User: What surface does this binder cover? The target is a CoA-binding protein from the Nitrospinae/Tectomicrobia group, perhaps one domain of it, and the binder is an 88-residue minibinder.
Target sequence: MNPSERRLAEILANARTIAVVGLSDDPGRASHRIAAYLQAAGYRILPVNPEVPEALGEKSFRSLEEIAGPVDIVDVFRRPALIPPVAEDFLRMKARPPVFWMQKGIAHPESARRLEAAGAEVVQDLCIKTAHRLLLAGQPSG
Starting binder sequence: DEEEEEEDEADEALMNFLRPQLPEPAPPALSLKNQLKLYKKAIKLIKRAIKKVKGKKYKKELEGMLEDYENDMQFLEELIEKEEAEEQ

This is the structural model for those sequences.
């Protein structure tokens, strides 16, 4: 089960750096659109995609393991069959992030259990932009 | 070229008509059911705009908006289901 709505809001409010796995450089793709939203909201975005050299003005990493600095959330746009290798990369990070986030349409319960056993909080089948918009950014302005 | 310019103008007018009718992220003061109603209305408006848009640029933008609003709607439905289950 995903963290509670209150916990999701806390995760997003306290996060500063989000690594986005599968971030495309095509503005028409969901990974790019959602990462752009997070960047505009003030998060530092670290693209992770071996096929993309740069996205959103940031140099892309080929894998999670290349990231040396702290990361608060790993946000994943990969089909479910590719989650196990991404989870392996996450577990091998030198400064392991506290949160592994699988986007809408992406769930892998076996990997989630493994990541949770290793101490991570795991989110499955939820768009991070939706969580941010509905749980954190609700300022009435018109 | 003239047909393409007319399509761009028509699409721009469509977007200028549509955008003000879409809700911002819903304020926390609205009930979940009222928020859901706003998102369902937004989805209907966006779907109508997709049928009218002529150029690929705004069509891609509208399709992204639709995906985002549909994700929001599904999450709101889940939250409402949780609230109703807890009230038993």
């Amino acid at each position: 089960m995903n963290p509670s709505e209150r916990r999701l809001a806390e995760i997003l409010a306290n996060a500063r750096t989000i690594a986005v796995v599968g971030l495309s450089d095509d503005p028409g793709r969901a990974s790019h659109r959602i990462a752009a939203y997070l960047q505009a909201a003030g998060y530092r975005i670290l693209p992770v995609n071996p096929e993309v050299p740069e996205a959103l003005g940031e140099k892309s990493f080929r894998s999670l393991e290349e990231i040396a600095g702290p990361v608060d959330i790993v946000d994943v746009f990969r089909r479910p069959a590719l989650i196990p290798p991404v989870a392996e990369d996450f577990l091998r990070m030198k400064a392991r992030p506290p949160v592994f986030w699988m986007q809408k349409g992406i769930a892998h319960p076996e990997s989630a259990r493994r990541l949770e056993a290793a101490g991570a909080e795991v989110v499955q089948d939820l768009c991070i932009k939706t969580a941010h918009r509905l749980l954190l950014a609700g300022q009435p302005s018109g | 070229d003239e047909e393409e310019e007319e399509e761009d103008e028509a699409d721009e007018a469509l977007m200028n008509f549509l955008r003000p009718q879409l809700p911002e992220p819903a304020p926390p003061a609205l009930s979940l059911k009222n928020q859901l109603k706003l998102y369902k209305k937004a989805i209907k408006l966006i779907k109508r705009a997709i049928k009218k848009v002529k150029g690929k640029k705004y069509k891609k933008e509208l399709e992204g908006m639709l995906e985002d609003y549909e994700n929001d709607m599904q999450f709101l439905e889940e939250l409402i289901e949780k609230e109703e289950a807890e009230e038993q």

Advisor: It covers a patch built mostly from target helices. Basic residues R33, K104, K129 and R133 surround a greasier strip of L126, T130, L134 and L135, with acidic E5 at one edge. The binder's third helix supplies most of the contacts: E67 and D68 pair with R33, D68 also with K129, D72 with R133, and K82 with E5, while F75 lies on the greasy strip. Y39 on helix 2 and P25 in a loop also reach R133. Both the structures and the binding effects here are computed by models, not measured, so whether any design really binds is unknown.

User: Take the start as the current lead. What happens with G64Y and F75Y?

Advisor: G64 only grazes target R33, while F75 covers L126, T130, L134 and L135. Computed binding stays about level, so the lead is unchanged. Y64 now rests on R33, and Y75 keeps all four of F75's contacts. Y39 loses its hydrogen bond to R133 and D68 its salt bridge to R33, so gains and losses may roughly cancel.

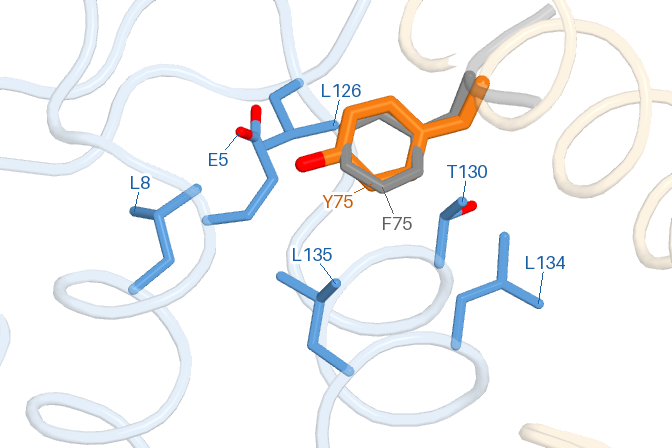
F75Y near target residues E5, L8, L126, T130, L134 and L135, with the old side chain gray, the new one orange and the target blue. Only one of the repeated predictions is pictured each time, with dashes for its possible hydrogen bonds; some don't hold up in repeat predictions, and the text doesn't count them.

User: And P27Q with E67V, on that same lead?

Advisor: P27, in a loop, lightly touches target G138; E67 forms a salt bridge with R33. The pair is predicted to weaken binding, and the lead stays. Neither new side chain holds a steady contact, and D72 no longer packs on T130. Valine has no charge to offer R33, a likely part of the loss, though the edits aren't separated.

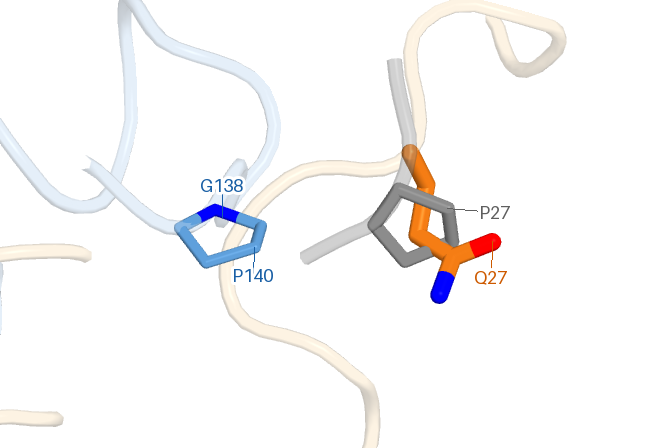
P27Q beside target residues G138 and P140.

User: Next, K60H and D72W.

Advisor: K60 has no steady partner. D72 is busy: it hydrogen-bonds to target T130, packs on T130 and L134, and forms a salt bridge with R133. By the score this design is far inferior, so the lead holds. The model settles on no reliable placement, which leaves no new contacts to read. Tryptophan's bulk at 72 is a plausible culprit, but K60H came with it.

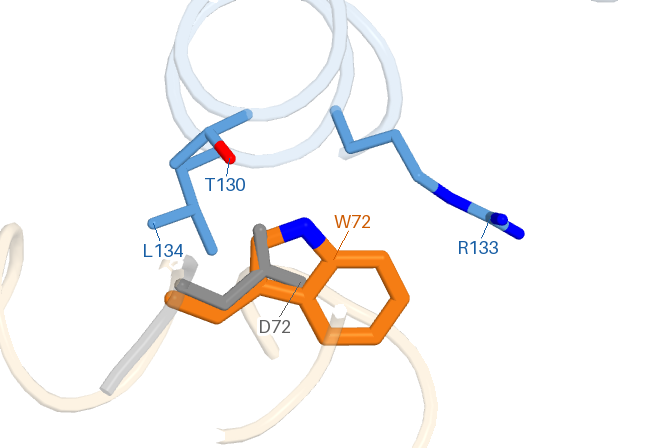
D72W against target residues T130, R133 and L134.

User: What about D72S and E84D?

Advisor: D72 has the contacts just described, and E84 touches nothing steadily. Computed binding goes up, and this design becomes the current lead. S72 keeps only a hydrogen bond to target R133, and D84 is as idle as E84 was. Meanwhile the binder's loop closes in: E24 forms a salt bridge with R133, A26 packs on it, and P27 packs on L134. Perhaps the smaller serine leaves R133 freer to meet the loop. The contacts point to position 72, but no variant isolates it.

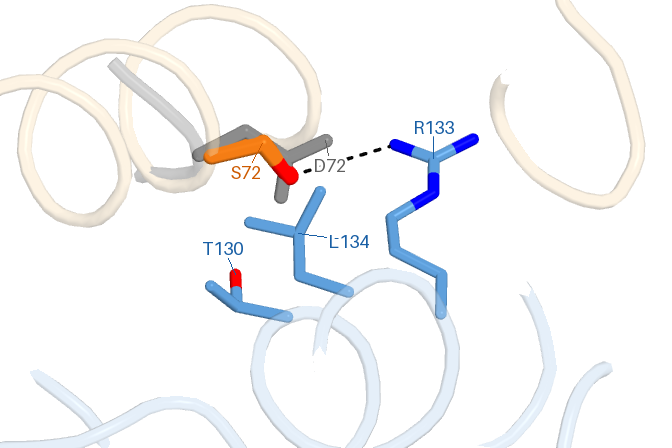
D72S facing target residues T130, R133 and L134.

User: From this new lead, try S72E and F75M.

Advisor: S72 hydrogen-bonds to target R133, and F75 still covers the greasy strip. The design is inferior by the score and is not carried forward. E72 does gain a salt bridge with R133 and packs on T130, R133 and L134, but M75 loses L126, and the loop contacts from E24 and A26 to R133 disappear. The longer acid may compete with the loop for R133, though the edit at 75 could matter as much.

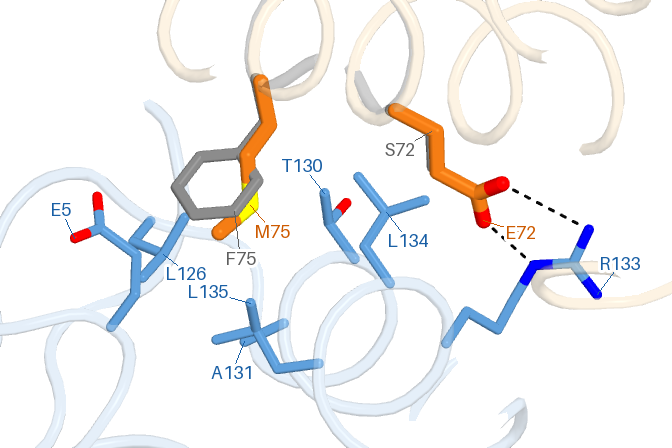
F75M and S72E near target residues E5, L126, T130, A131, R133, L134 and L135.

User: K60R and Q74H?

Advisor: K60 has no steady contact, and Q74 hydrogen-bonds to target K104. There is no real change in computed binding, so the lead remains. R60 forms a salt bridge with target D26 and packs on G28, while H74 touches nothing steadily. One contact gained and one lost may balance out.

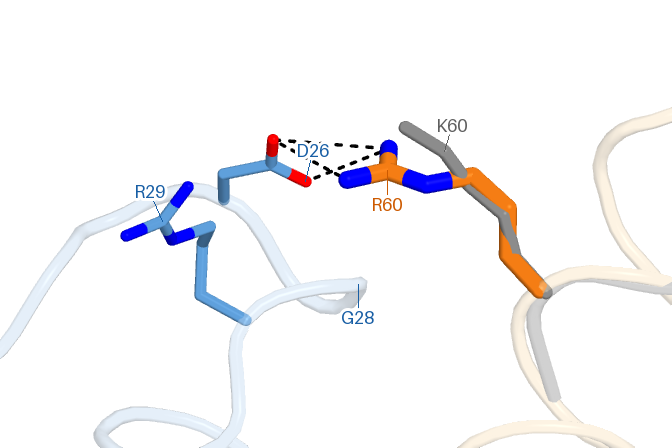
K60R near target residues D26, G28 and R29.

User: Then P23D with E67W.

Advisor: P23 grazes target R133, and E67 holds its salt bridge with R33. Binding is predicted to weaken greatly, and the lead stands. W67 packs on A30, I34, K104 and C127, which is more surface than E67 touched, yet R33 loses an acidic partner and the loop contacts from E24 and A26 vanish. Added greasy contact apparently doesn't repay those losses, though P23D may share the blame.

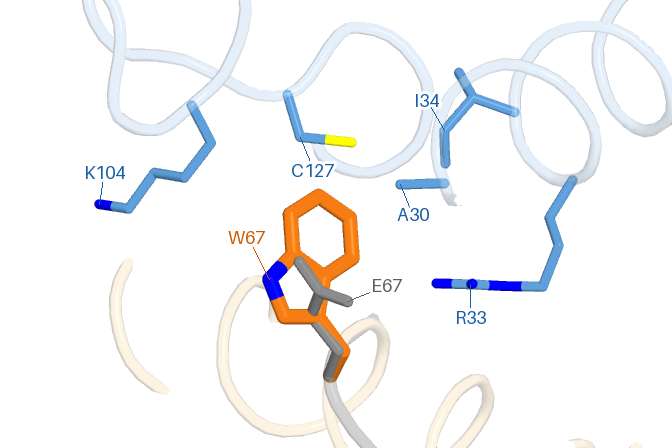
E67W among target residues A30, R33, I34, K104 and C127.

User: P25E and D68F?

Advisor: P25 lightly touches target Y37 and R133. D68 packs on R33 and K129 and forms salt bridges with both. Computed binding goes down sharply; the lead is kept. No dependable placement emerges, so the new contacts can't be read. Phenylalanine cannot pair with two basic residues, which may be much of the problem, but P25E changed too.

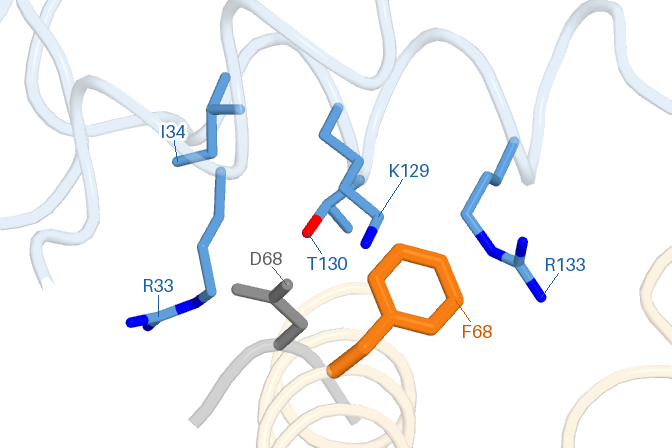
D68F facing target residues R33, I34, K129, T130 and R133.

User: How about A29W together with G64Y?

Advisor: A29 packs on target P140, and the backbone of G64 hydrogen-bonds to R33. This design is far inferior by the score, leaving the lead in place. Y64 packs on A30 and R33, but W29 finds no steady contact, and E24 and A26 lose their hold on R133. G64Y made little difference earlier in other company, so the large tryptophan in the loop is the likelier offender, without being proven so.

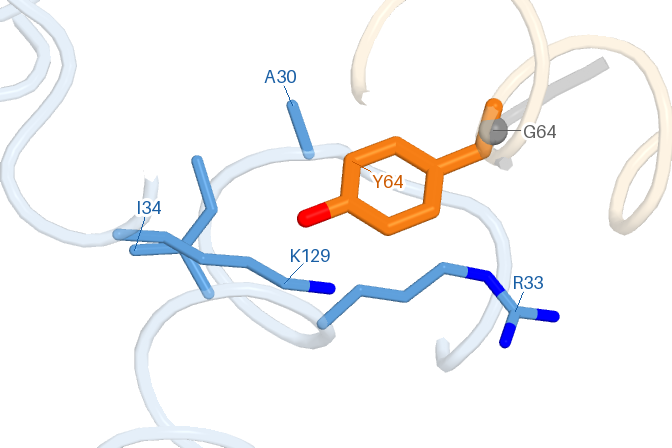
G64Y by target residues A30, R33, I34 and K129.

User: Now A26M and D68M.

Advisor: A26 packs on target R133 and A137, and D68 pairs with R33 and K129. The result is a large predicted loss of binding, so the lead doesn't move. Again the model gives no trustworthy placement. Methionine, like phenylalanine, has no charge for R33 and K129, but a bigger side chain at 26 could also be to blame.

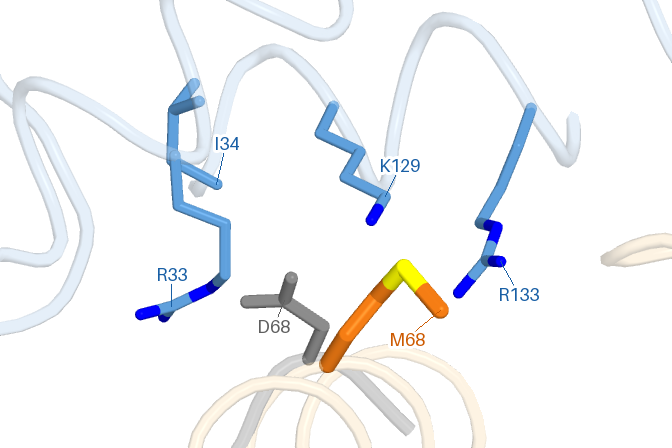
D68M laid onto the earlier design's pose, near target residues R33, I34, K129 and R133.

User: Y69N and Q74E?

Advisor: Y69 packs on target R133, and Q74 hydrogen-bonds to K104. Binding is predicted to strengthen, and this design takes over as the current lead. N69 only grazes R133, while E74 forms a salt bridge with K104. In the loop, E24 adds a salt bridge with K129 to the one with R133, and P27 now packs on R133. An acid opposite a lysine is a natural match, and the slimmer asparagine may give the loop room; the two effects aren't separated.

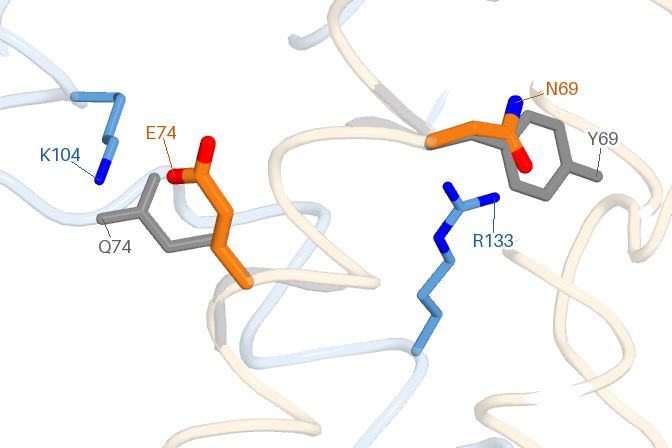
Q74E and Y69N near target residues K104 and R133.

User: On this lead, K60I and F75L.

Advisor: K60 packs on target G28, and F75 covers L126, T130, L134 and L135. Computed binding drops a long way, and the lead stays put. I60 just brushes the target's P27 and G28, and L75 loses L135. E24 drops both its salt bridges, and A26 leaves R133. Leucine probably fills the greasy strip less fully than phenylalanine, but K60I is tangled up in the result.

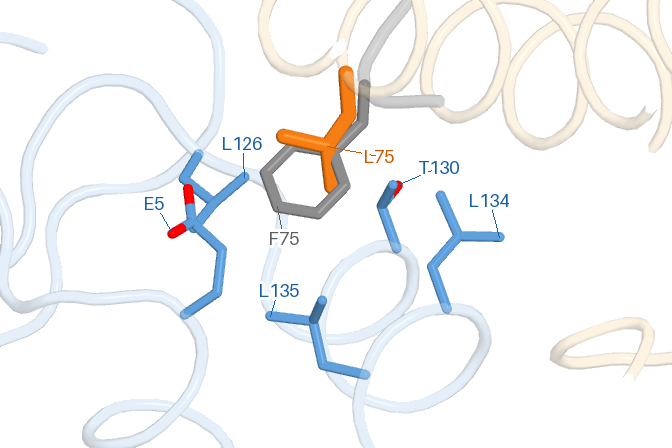
F75L over target residues E5, L126, T130, L134 and L135.

User: Q35I with D68P?

Advisor: Q35 grazes target L134 and G138. D68 has its two salt bridges, and its backbone hydrogen-bonds to R133. By the score the design is much inferior, so it is dropped. The placement is too uncertain to read contacts from. Proline brings no charge and tends to disrupt a helix, so it is the prime suspect, with Q35I not ruled out.

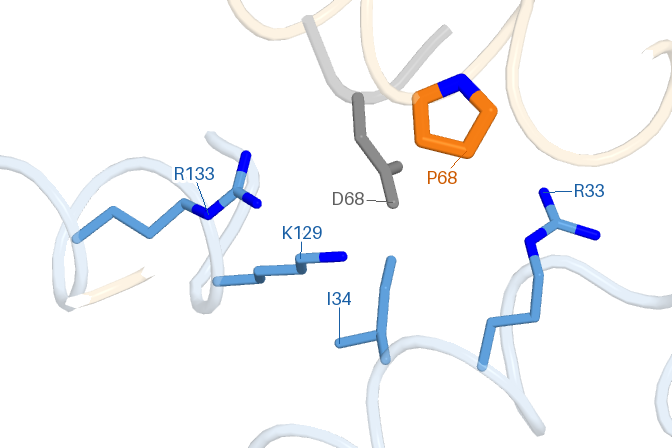
D68P facing target residues R33, I34, K129 and R133.

User: Q35Y and N71D?

Advisor: Q35 has those same light contacts, and N71 lightly touches target K104, C127 and T130. The pair is predicted to weaken binding badly, and the lead survives. Y35 packs on L134 and D71 on K104, which look like gains. However, E24 loses its salt bridges with K129 and R133, and A26 no longer packs on R133. The contacts don't show why the loop lets go.

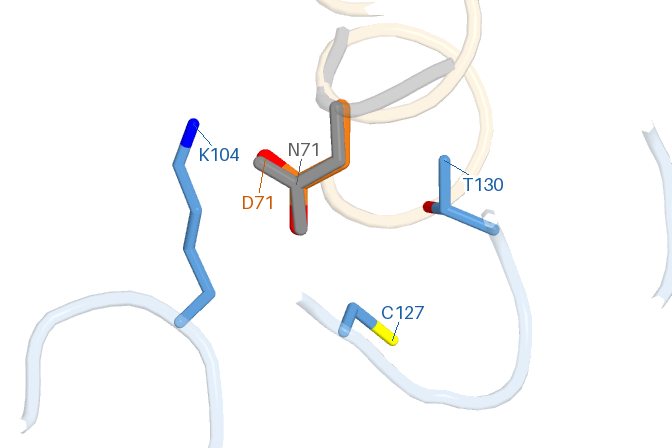
N71D near target residues K104, C127 and T130.

User: P25A and F75W?

Advisor: P25 brushes target Y37 and R133, and F75 sits on the greasy strip. Computed binding falls steeply, leaving the lead as it was. W75 touches more than F75 did, adding E5, L8 and A131, and N69 hydrogen-bonds to R133. Yet A26 loses R133 and A137, and P27 loses R133. Tryptophan may be too large to sit there without disturbing the loop, though P25A could contribute.

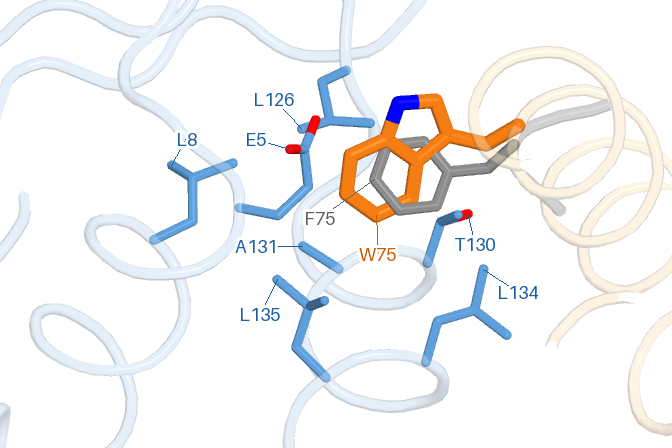
F75W among target residues E5, L8, L126, T130, A131, L134 and L135.

User: And S72D with F75L?

Advisor: S72 hydrogen-bonds to target R133; F75 has its usual four contacts. The design is inferior by the score, and the lead is retained. D72 regains a salt bridge with R133 and a hydrogen bond to T130, but L75 loses L126, E24 loses both salt bridges, and A26 leaves R133. As with glutamate at 72, an acid here may draw R133 away from the loop, although F75L clouds the comparison.

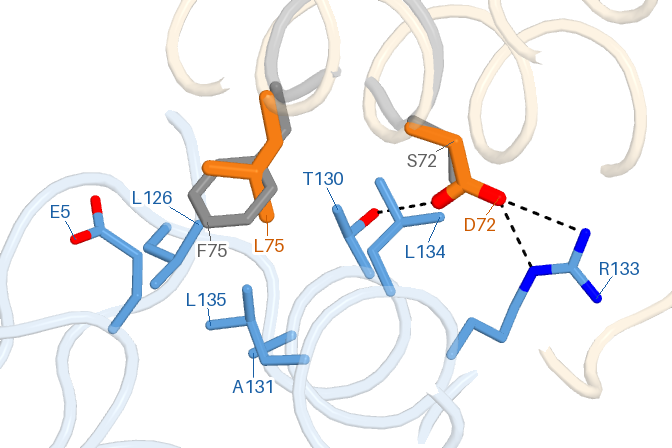
F75L and S72D near target residues E5, L126, T130, A131, R133, L134 and L135.

User: So which design ends up best?

Advisor: The one carrying D72S, E84D, Y69N and Q74E, whose computed binding is far above the start's.
Final binder sequence: DEEEEEEDEADEALMNFLRPQLPEPAPPALSLKNQLKLYKKAIKLIKRAIKKVKGKKYKKELEGMLEDNENSMEFLEELIEKEDAEEQ

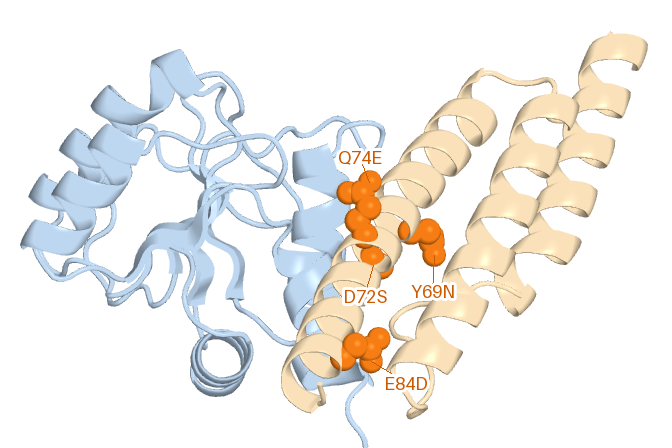
The whole final complex, target pale blue and binder pale orange, with the side chains that differ from the start as orange spheres.

User: What does this target want from a binder?

Advisor: The predictions favor acids facing its basic residues: E67 and D68 for R33, D68 and E24 for K129, E24 for R133 and E74 for K104. Uncharged replacements at 67 and 68 all accompanied losses, though always beside another edit. More charge isn't always better: at 72, small serine is favored over aspartate, glutamate or tryptophan, apparently because it lets the loop reach R133.

That loop seems to need compact residues, with A26 and P27 against R133 and A29 against P140; larger side chains at 26 and 29 appeared only in much weaker designs. At 75, a flat aromatic ring of moderate size suits L126, T130, L134 and L135. Tyrosine roughly held level, while leucine, methionine and tryptophan came with losses, each alongside a second edit. Y39, L76, L79 and K82 also make contacts, the last pairing with E5, but none was varied.

Above all, avoid buying new contacts at the loop's expense: several designs gained contacts on helix 3, lost the loop's grip on R133, and were predicted to bind less well.